A nanobody against a RelE/ParE family toxin

The target is a type II toxin-antitoxin system toxin of the RelE/ParE family from Pseudobutyrivibrio, possibly one domain of the protein. The site is mostly helical, with nonpolar, basic and many acidic side chains. All outcomes here are predictions drawn from modeled target-binder complexes, with nothing measured.

Target sequence: MAYNLIVTDEMDKLLENCVNYILRKLKNEQASSHLLDEVEKIYDEIEDNPGIYPVSDDPFLAALTYHEAVLHGMNYKIIYKYDDETVYILGIYHDLENYVDKIQQLWGSLNGTLQLLTKLNEAKISIKDEGTISADDIEKKLGL

Starting nanobody: EVQLVESGGGLVQAGGSLRLSCVASGIVEDIRPDAWYRQPPGNERDWVATIKRRGNFKADSVKGRFTVSRDNAKNTLYLQMNSLEPEDTATYYCWDNDSDIWGQGTLVTVSS

Predicted complex (target, then binder):
């Protein structure tokens, strides 16, 4: 069963920062392309079966039912959550980051975004099918 | 032998626009260029933009001004450059990751 996949604005920002760092500071074209290919692969996998990756071992993230998908051959992970119909991609972090603390600092904003996305999805408000769409775009469509 | 060929470069005044194209020549079945780079005079090559199936990505220095796109039917990669600045002066290259093939480059000169 295919799920709706929604990429949060925070995920878009974090991923583009990673790509900017790898390509502009490290000058590593192959690593950047590999990162992006692995992200797309994970999006495909969790869109098809969001239960394929485990709930986080961290007590805070586990209480929120956040899942962690590890990028193959890289020191990055994607944090996501899902409901019956929709996967929400919450962020991408390096393994050495204190990403639990960063998520805690953003919790109010992330939770508010998830609640808005859930309400939009439950209302079945038409969203143009152009692949992934950010939380900010949905808020603009709802006038919030 | 497969080559990536950039076109659309030229001289333009600051504030102007250009659209670059990148087409694979030769046996093209497995070649799908997906990235633009640029090399300013006397400097190292620097990343500009990349397009993937589920999104596109841009260097911070060109965000909001440049747009990468693809015409899959023509296997052509585009770079729409708006609000050009003298700092955008460079030779622009396209790149295909799977084959690690670079284009020959097209020169963009932005005058003040």
């Amino acid at each position: 069963m295919a799920y709706n996949l929604i990429v949060t604005d925070e995920m878009d920002k974090l991923l583009e920062n990673c790509v900017n760092y790898i390509l502009r500071k490290l000058k590593n074209e192959q690593a950047s392309s590999h990162l992006l290919d692995e992200v797309e692969k994970i999006y495909d996998e969790i869109e098809d079966n969001p239960g394929i990756y485990p709930v986080s071992d961290d007590p805070f993230l586990a209480a929120l039912t956040y899942h962690e998908a590890v990028l193959h051959g890289m020191n990055y992970k994607i944090i996501y959550k899902y409901d019956d119909e929709t996967v929400y991609i919450l962020g991408i972090y390096h393994d050495l980051e204190n990403y639990v603390d960063k998520i805690q600092q953003l919790w109010g904003s992330l939770n508010g975004t998830l609640q808005l996305l859930t309400k939009l999805n439950e209302a079945k408000i038409s969203i143009k099918d152009e692949g992934t769409i950010s939380a900010d775009d949905i808020e603009k469509k709802l006038g919030l | 032998e497969v080559q990536l060929v950039e076109s659309g470069g030229g001289l333009v005044q600051a504030g102007g626009s250009l659209r670059l194209s990148c087409v694979a020549s030769g046996i093209v079945e497995d070649i799908r260029p997906d990235a633009w780079y640029r090399q300013p005079p006397g400097n190292e090559r620097d990343w500009v933009a990349t397009i993937k199936r589920r999104g596109n990505f841009k260097a911070d220095s060109v965000k909001g001004r440049f747009t990468v796109s693809r015409d899959n039917a023509k296997n052509t990669l585009y770079l729409q450059m708006n609000s050009l600045e003298p700092e955008d002066t460079a030779t622009y290259y396209c790149w295909d990751n799977d084959s690690d093939i670079w284009g020959q480059g097209t020169l963009v000169t932005v005058s003040s």

Residues are numbered sequentially along each chain, without an antibody scheme. Initially, the binder's CDR2 meets target Glu40, Asp44 and Glu47 with arginines, and Leu15, Val19 and Leu36 with a phenylalanine. Its framework lies against target Asn20 to Lys27, and its CDR3 near target Glu29 and Ser33.

The first variant, Asn97Tyr in CDR3, is level with the start by the score and is not kept. Asparagine hydrogen bonds to target Ser33, whereas tyrosine rests against Ser33 and Gln30 and makes a backbone hydrogen bond with the latter. The binder shifts, apparently trading one set of contacts for a comparable one.

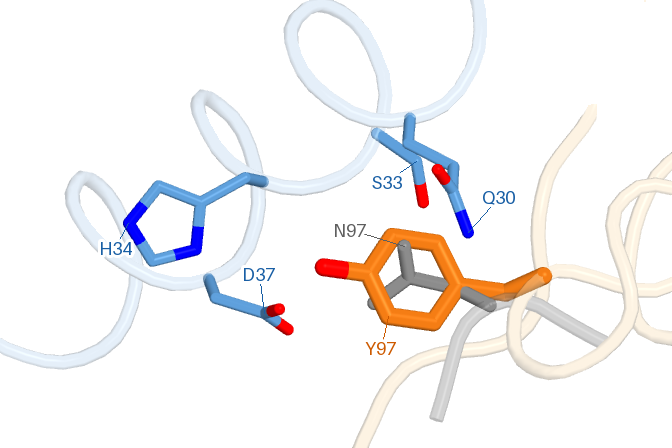
Asn97Tyr near target Gln30 and Ser33, with the old side chain gray, the new one orange and target residues blue. Throughout, dashed lines are the polar contacts of just the one model drawn; the text follows the consensus of the predictions, so the two can differ.

Arg53Ile + Arg54Ser, in CDR2, is predicted to bind far worse. Both arginines form salt bridges with target Asp44, and the second also reaches Glu47. Without them no reliable placement emerges, which suggests that positive charge facing this acidic patch anchors the binder.

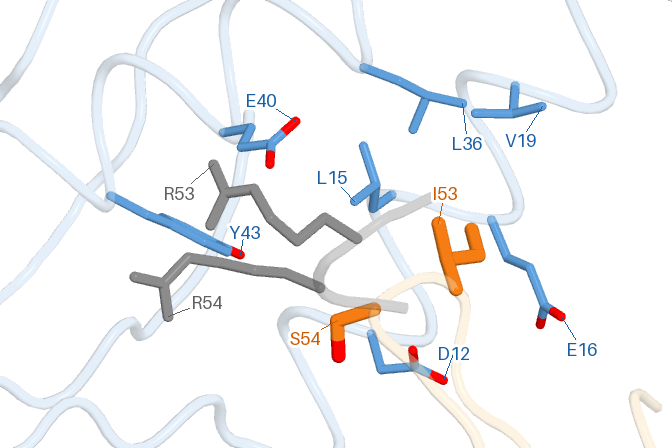
Arg53Ile + Arg54Ser, with target Leu36, Glu40 and Tyr43 among the residues drawn.

Thr50Tyr, also in CDR2, leaves predicted binding about the same and is set aside. Threonine only grazes the target, while tyrosine reaches target Val19, Ser33 and Leu36 and hydrogen bonds to Ser32. Binder Asp46 loses its salt bridge to target Arg24, perhaps offsetting the gain.

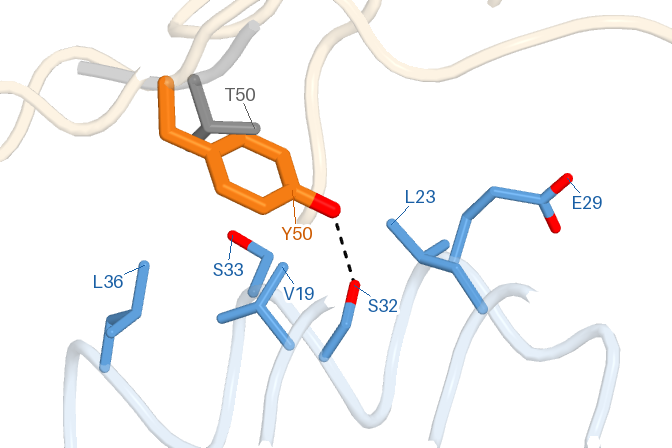
Thr50Tyr amid target Val19, Ser32, Ser33 and Leu36.

Ala59Trp + Asp100Thr is superior by the score and becomes the running best. In CDR2, tryptophan replaces alanine against target Arg24, and binder Trp47 gains a backbone hydrogen bond to that arginine. An indole ring suits arginine's flat, charged end. In CDR3, position 100 loses a faint contact with target Gln30, and its negative charge. Either swap could be responsible.

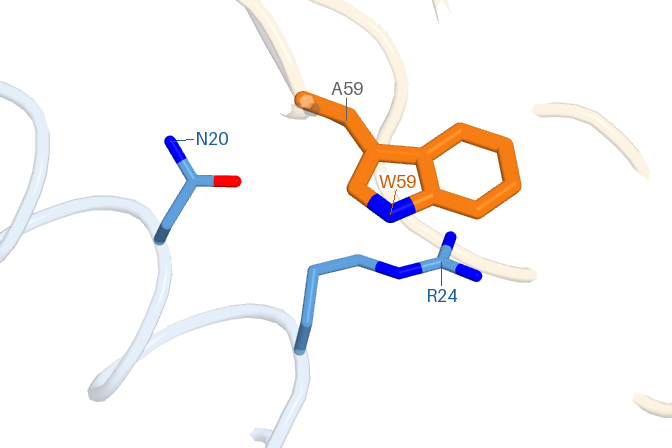
Ala59Trp beside target Asn20 and Arg24.

Arg53His is predicted to bind far worse than this running best. Shorter and mostly uncharged, histidine loses the salt bridge to target Asp44 and the backbone hydrogen bond to Glu40, and the binder moves. This lone swap points to a need for arginine's reach and charge.

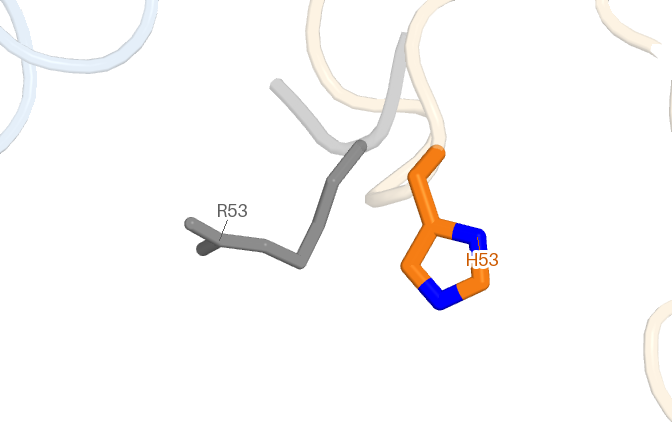
Arg53His, with the old binder laid onto the new pose and no target residue near enough to draw.

With Lys52Met in CDR2, the score is essentially unchanged, and lysine stays. Lysine now simply leans on target Leu36; methionine does likewise and adds Glu40, although the pose shifts and binder Asp46 loses its salt bridge to target Lys27. Charge seems dispensable at position 52.

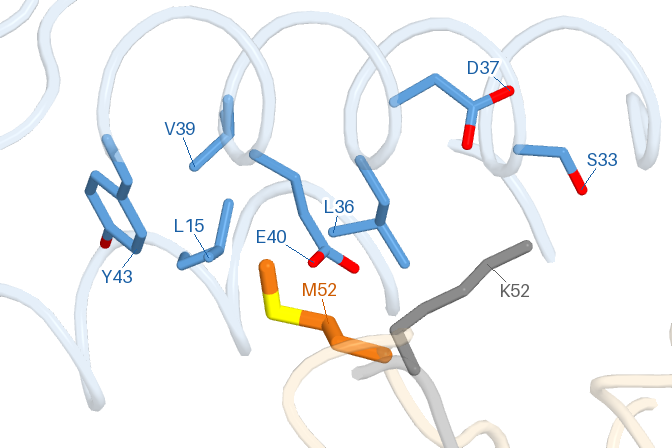
Lys52Met near target Leu36, Asp37 and Glu40.

Arg54Lys + Trp95Asn is far inferior by the score. In a shifted pose, lysine keeps the charge but none of arginine's contacts with target Glu40, Tyr43, Asp44 and Glu47. In CDR3, asparagine gives up tryptophan's contact with target Glu29. The two losses cannot be separated here.

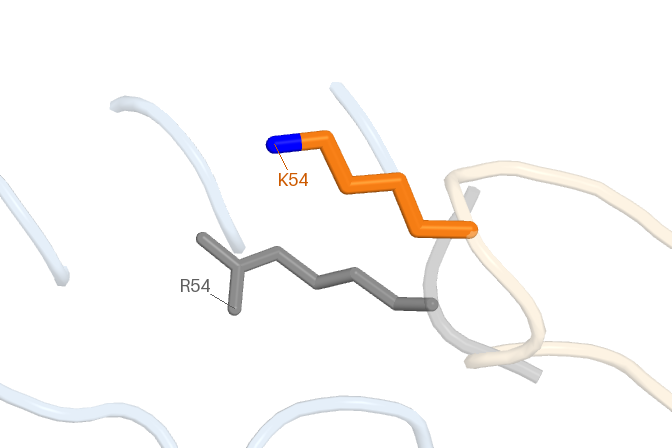
Arg54Lys, with the old binder overlaid on the new pose and no target residue within drawing range.

Trp95Val alone is also predicted to bind far worse. Tryptophan lies against target Glu29, and with valine the model finds no dependable pose. That modest contact hardly explains the loss, so the large ring may also support the binder's own structure.

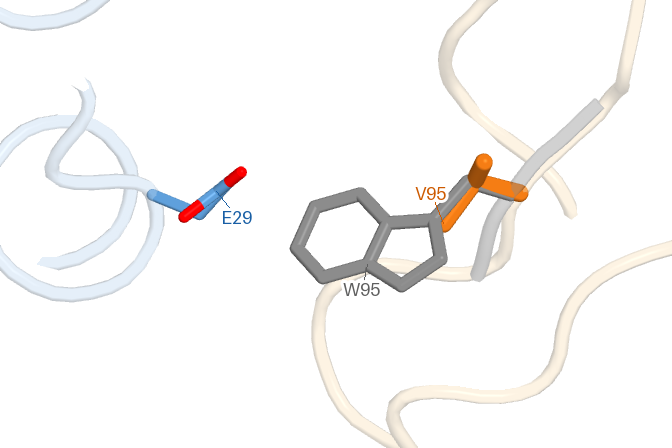
Trp95Val laid onto the earlier design's pose, with target Glu29.

Lys52Phe + Lys58Tyr, both in CDR2, is inferior by the score. Phenylalanine touches target Leu36 and adds Glu40, but position 58 drops from backbone hydrogen bonds with target Glu16 and Asn20 to glancing contact. Binder Arg53 and Arg54 also lose their backbone bonds to target Glu40, suggesting that the loop sits less well.

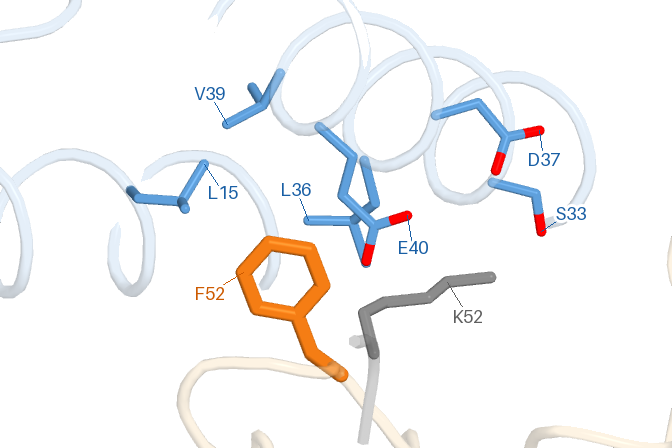
Lys52Phe near target Leu36 and Glu40.

Arg53Ile + Trp59Ser is predicted to bind far worse. Isoleucine cannot form the salt bridge to target Asp44, serine replaces ring packing against target Arg24 with a hydrogen bond, and the binder shifts. Given the histidine result, losing Arg53 could be explanation enough.

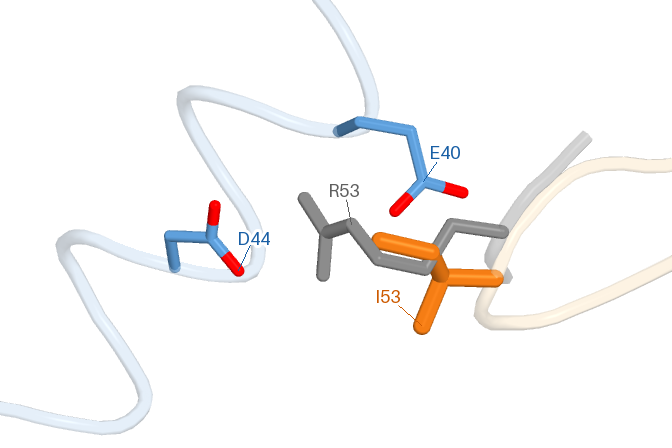
Arg53Ile with target Glu40 and Asp44.

Phe57Ile + Lys58Asn, in CDR2, is far inferior by the score. Isoleucine retains target Leu15 and Glu16 but no longer reaches Val19 or Leu36, and asparagine loses the backbone bonds to target Glu16 and Asn20. Poorer nonpolar coverage and a displaced backbone may both contribute.

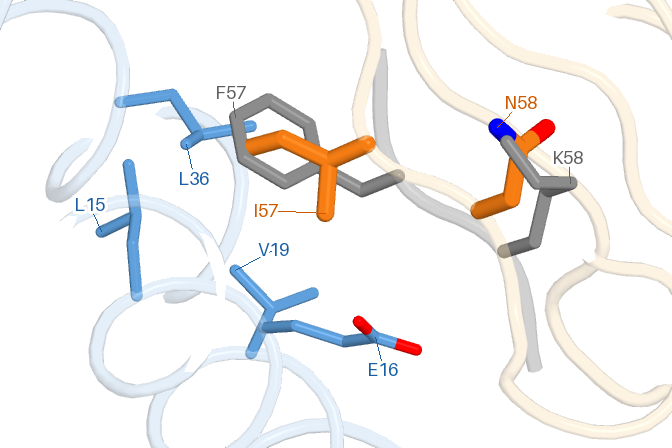
Phe57Ile + Lys58Asn facing target Leu15, Glu16, Val19 and Leu36.

Lys58Tyr by itself is predicted to bind better and becomes the running best. This time the backbone bonds to target Glu16 and Asn20 survive, and binder Lys63 gains packing against target Glu16, though such small changes do not clearly explain the improvement. The earlier setback therefore probably came from Phe52 or from the pairing.

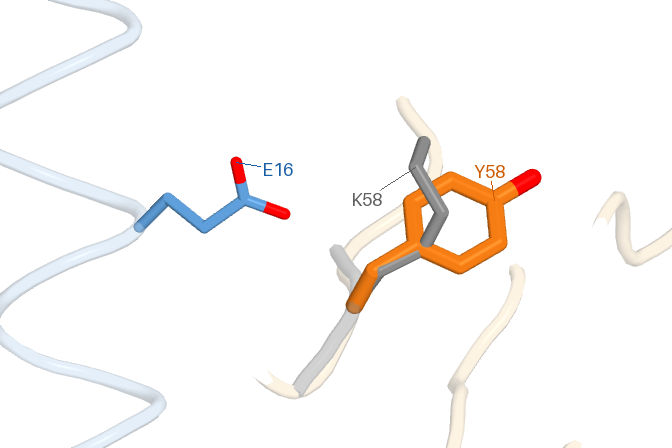
Lys58Tyr next to target Glu16.

Asp34Met + Lys52Tyr + Asn97Arg is superior by the score, and all three swaps carry forward. Position 34, in CDR1, makes no lasting target contact before or after. Tyrosine keeps target Leu36 and adds Glu40, while arginine preserves the hydrogen bond to target Ser33 and adds a salt bridge to Asp37. Binder Arg53 also pairs with target Glu40. Better charge matching is plausible, but no single swap can claim the gain.

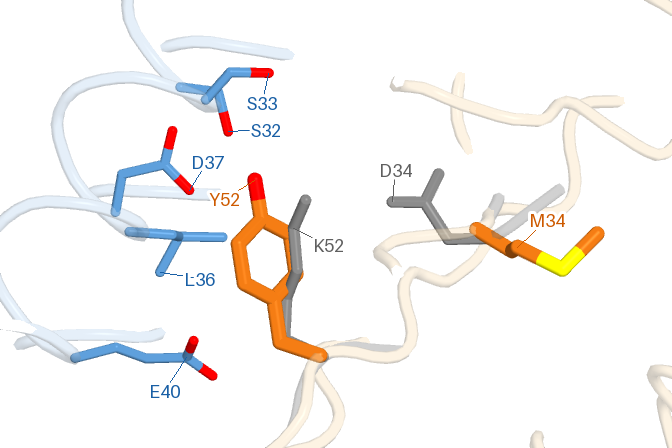
Lys52Tyr and Asp34Met, with target Leu36, Asp37 and Glu40.

Gly55Leu, in CDR2, is predicted to bind worse. Leucine presses against target Glu40, which glycine only brushes, but binder Arg53 loses its backbone bond to that residue. The loop may need glycine's small size or flexibility.

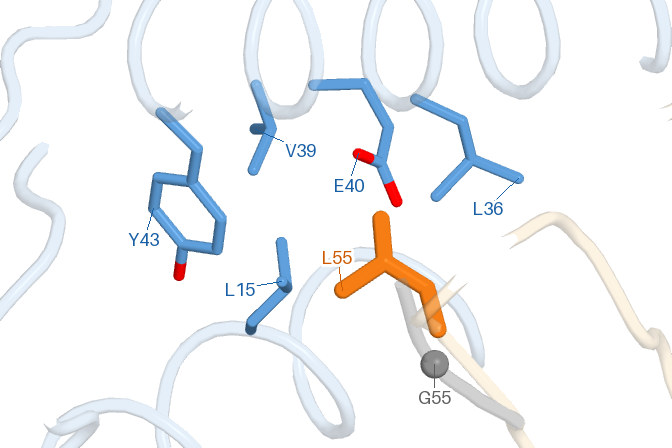
Gly55Leu near target Val39, Glu40 and Tyr43.

Arg97Gly is far inferior by the score. The bond to target Ser33 and this position's salt bridge to Asp37 vanish, and binder Arg32 taking over the bridge does not compensate. Since asparagine and tyrosine were tolerated earlier, having a side chain against target Ser33 may matter as well as charge.

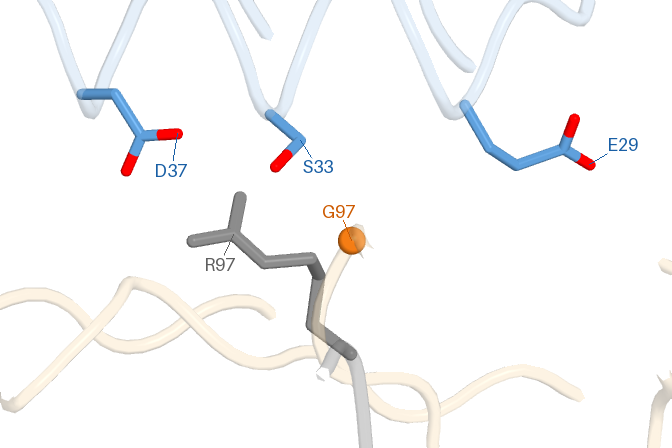
Arg97Gly with target Glu29, Ser33 and Asp37.

Thr50Gln makes little difference to the score and is not adopted. Threonine skims target Leu23; glutamine comes near Val19, Ser32 and Leu36 too without engaging them firmly, and binder Arg97 loses its bond to target Ser33. As with tyrosine, position 50 appears tolerant.

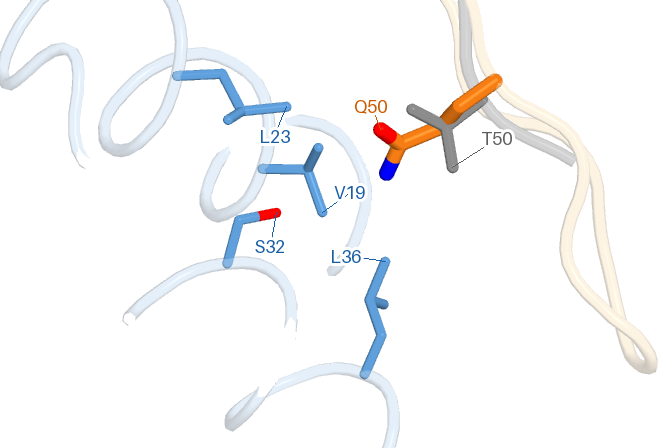
Thr50Gln among target Val19, Leu23, Ser32 and Leu36.

Tyr52Glu + Arg54Asp is predicted to bind far worse. It removes tyrosine's packing on target Leu36 and Glu40 and arginine's salt bridges to Asp44 and Glu47, and no credible pose results. Repulsion between two new carboxylates and the acidic helix is the likely cause.

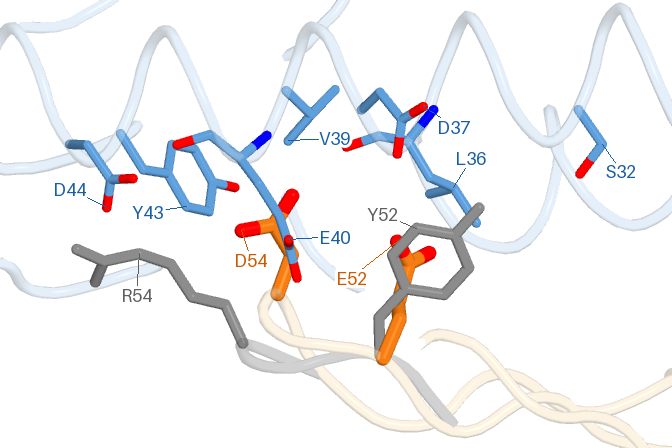
Tyr52Glu + Arg54Asp laid onto the earlier design's pose, with target Leu36, Asp37, Glu40 and Asp44.

The best design overall carries Asp34Met + Lys52Tyr + Lys58Tyr + Ala59Trp + Asn97Arg + Asp100Thr. It is predicted to bind far better than the start, with a confidently modeled interface.

Final nanobody: EVQLVESGGGLVQAGGSLRLSCVASGIVEDIRPMAWYRQPPGNERDWVATIYRRGNFYWDSVKGRFTVSRDNAKNTLYLQMNSLEPEDTATYYCWDRDSTIWGQGTLVTVSS

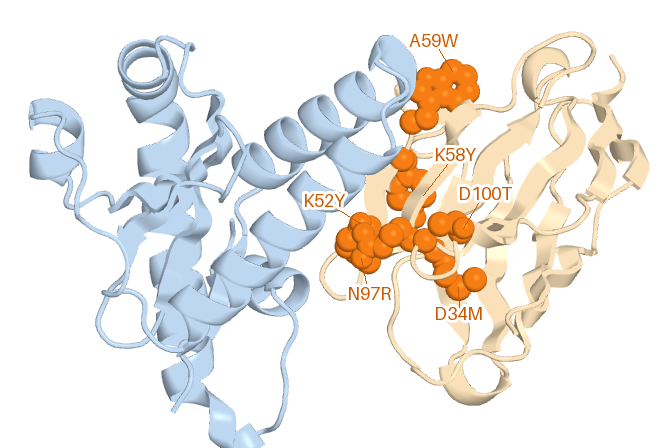
The final complex, with the target pale blue, the binder pale orange and side chains that differ from the start as orange spheres.

The predictions favor a binder that meets the target's acidic helix with arginines: positions 53 and 54 for target Glu40, Asp44 and Glu47, and position 97 for target Ser33 and Asp37. Single swaps support 53 and 97, while 54 changed only in combinations. They also favor aromatic side chains: Trp95 at target Glu29, Tyr58 with its backbone bonded to target Glu16 and Asn20, and, less certainly, Phe57 over the nonpolar patch, Trp59 at target Arg24 and Tyr52 at target Leu36. In the framework, the unvaried Asp46, Trp47, Asp60 and Lys63 hold the target's stretch from Glu16 to Lys27.

The predictions disfavor acids facing the acidic helix, smaller side chains at 53, 95 or 97, and bulk at 55. Extra contacts, as at position 50, bring no predicted benefit when others are lost in exchange.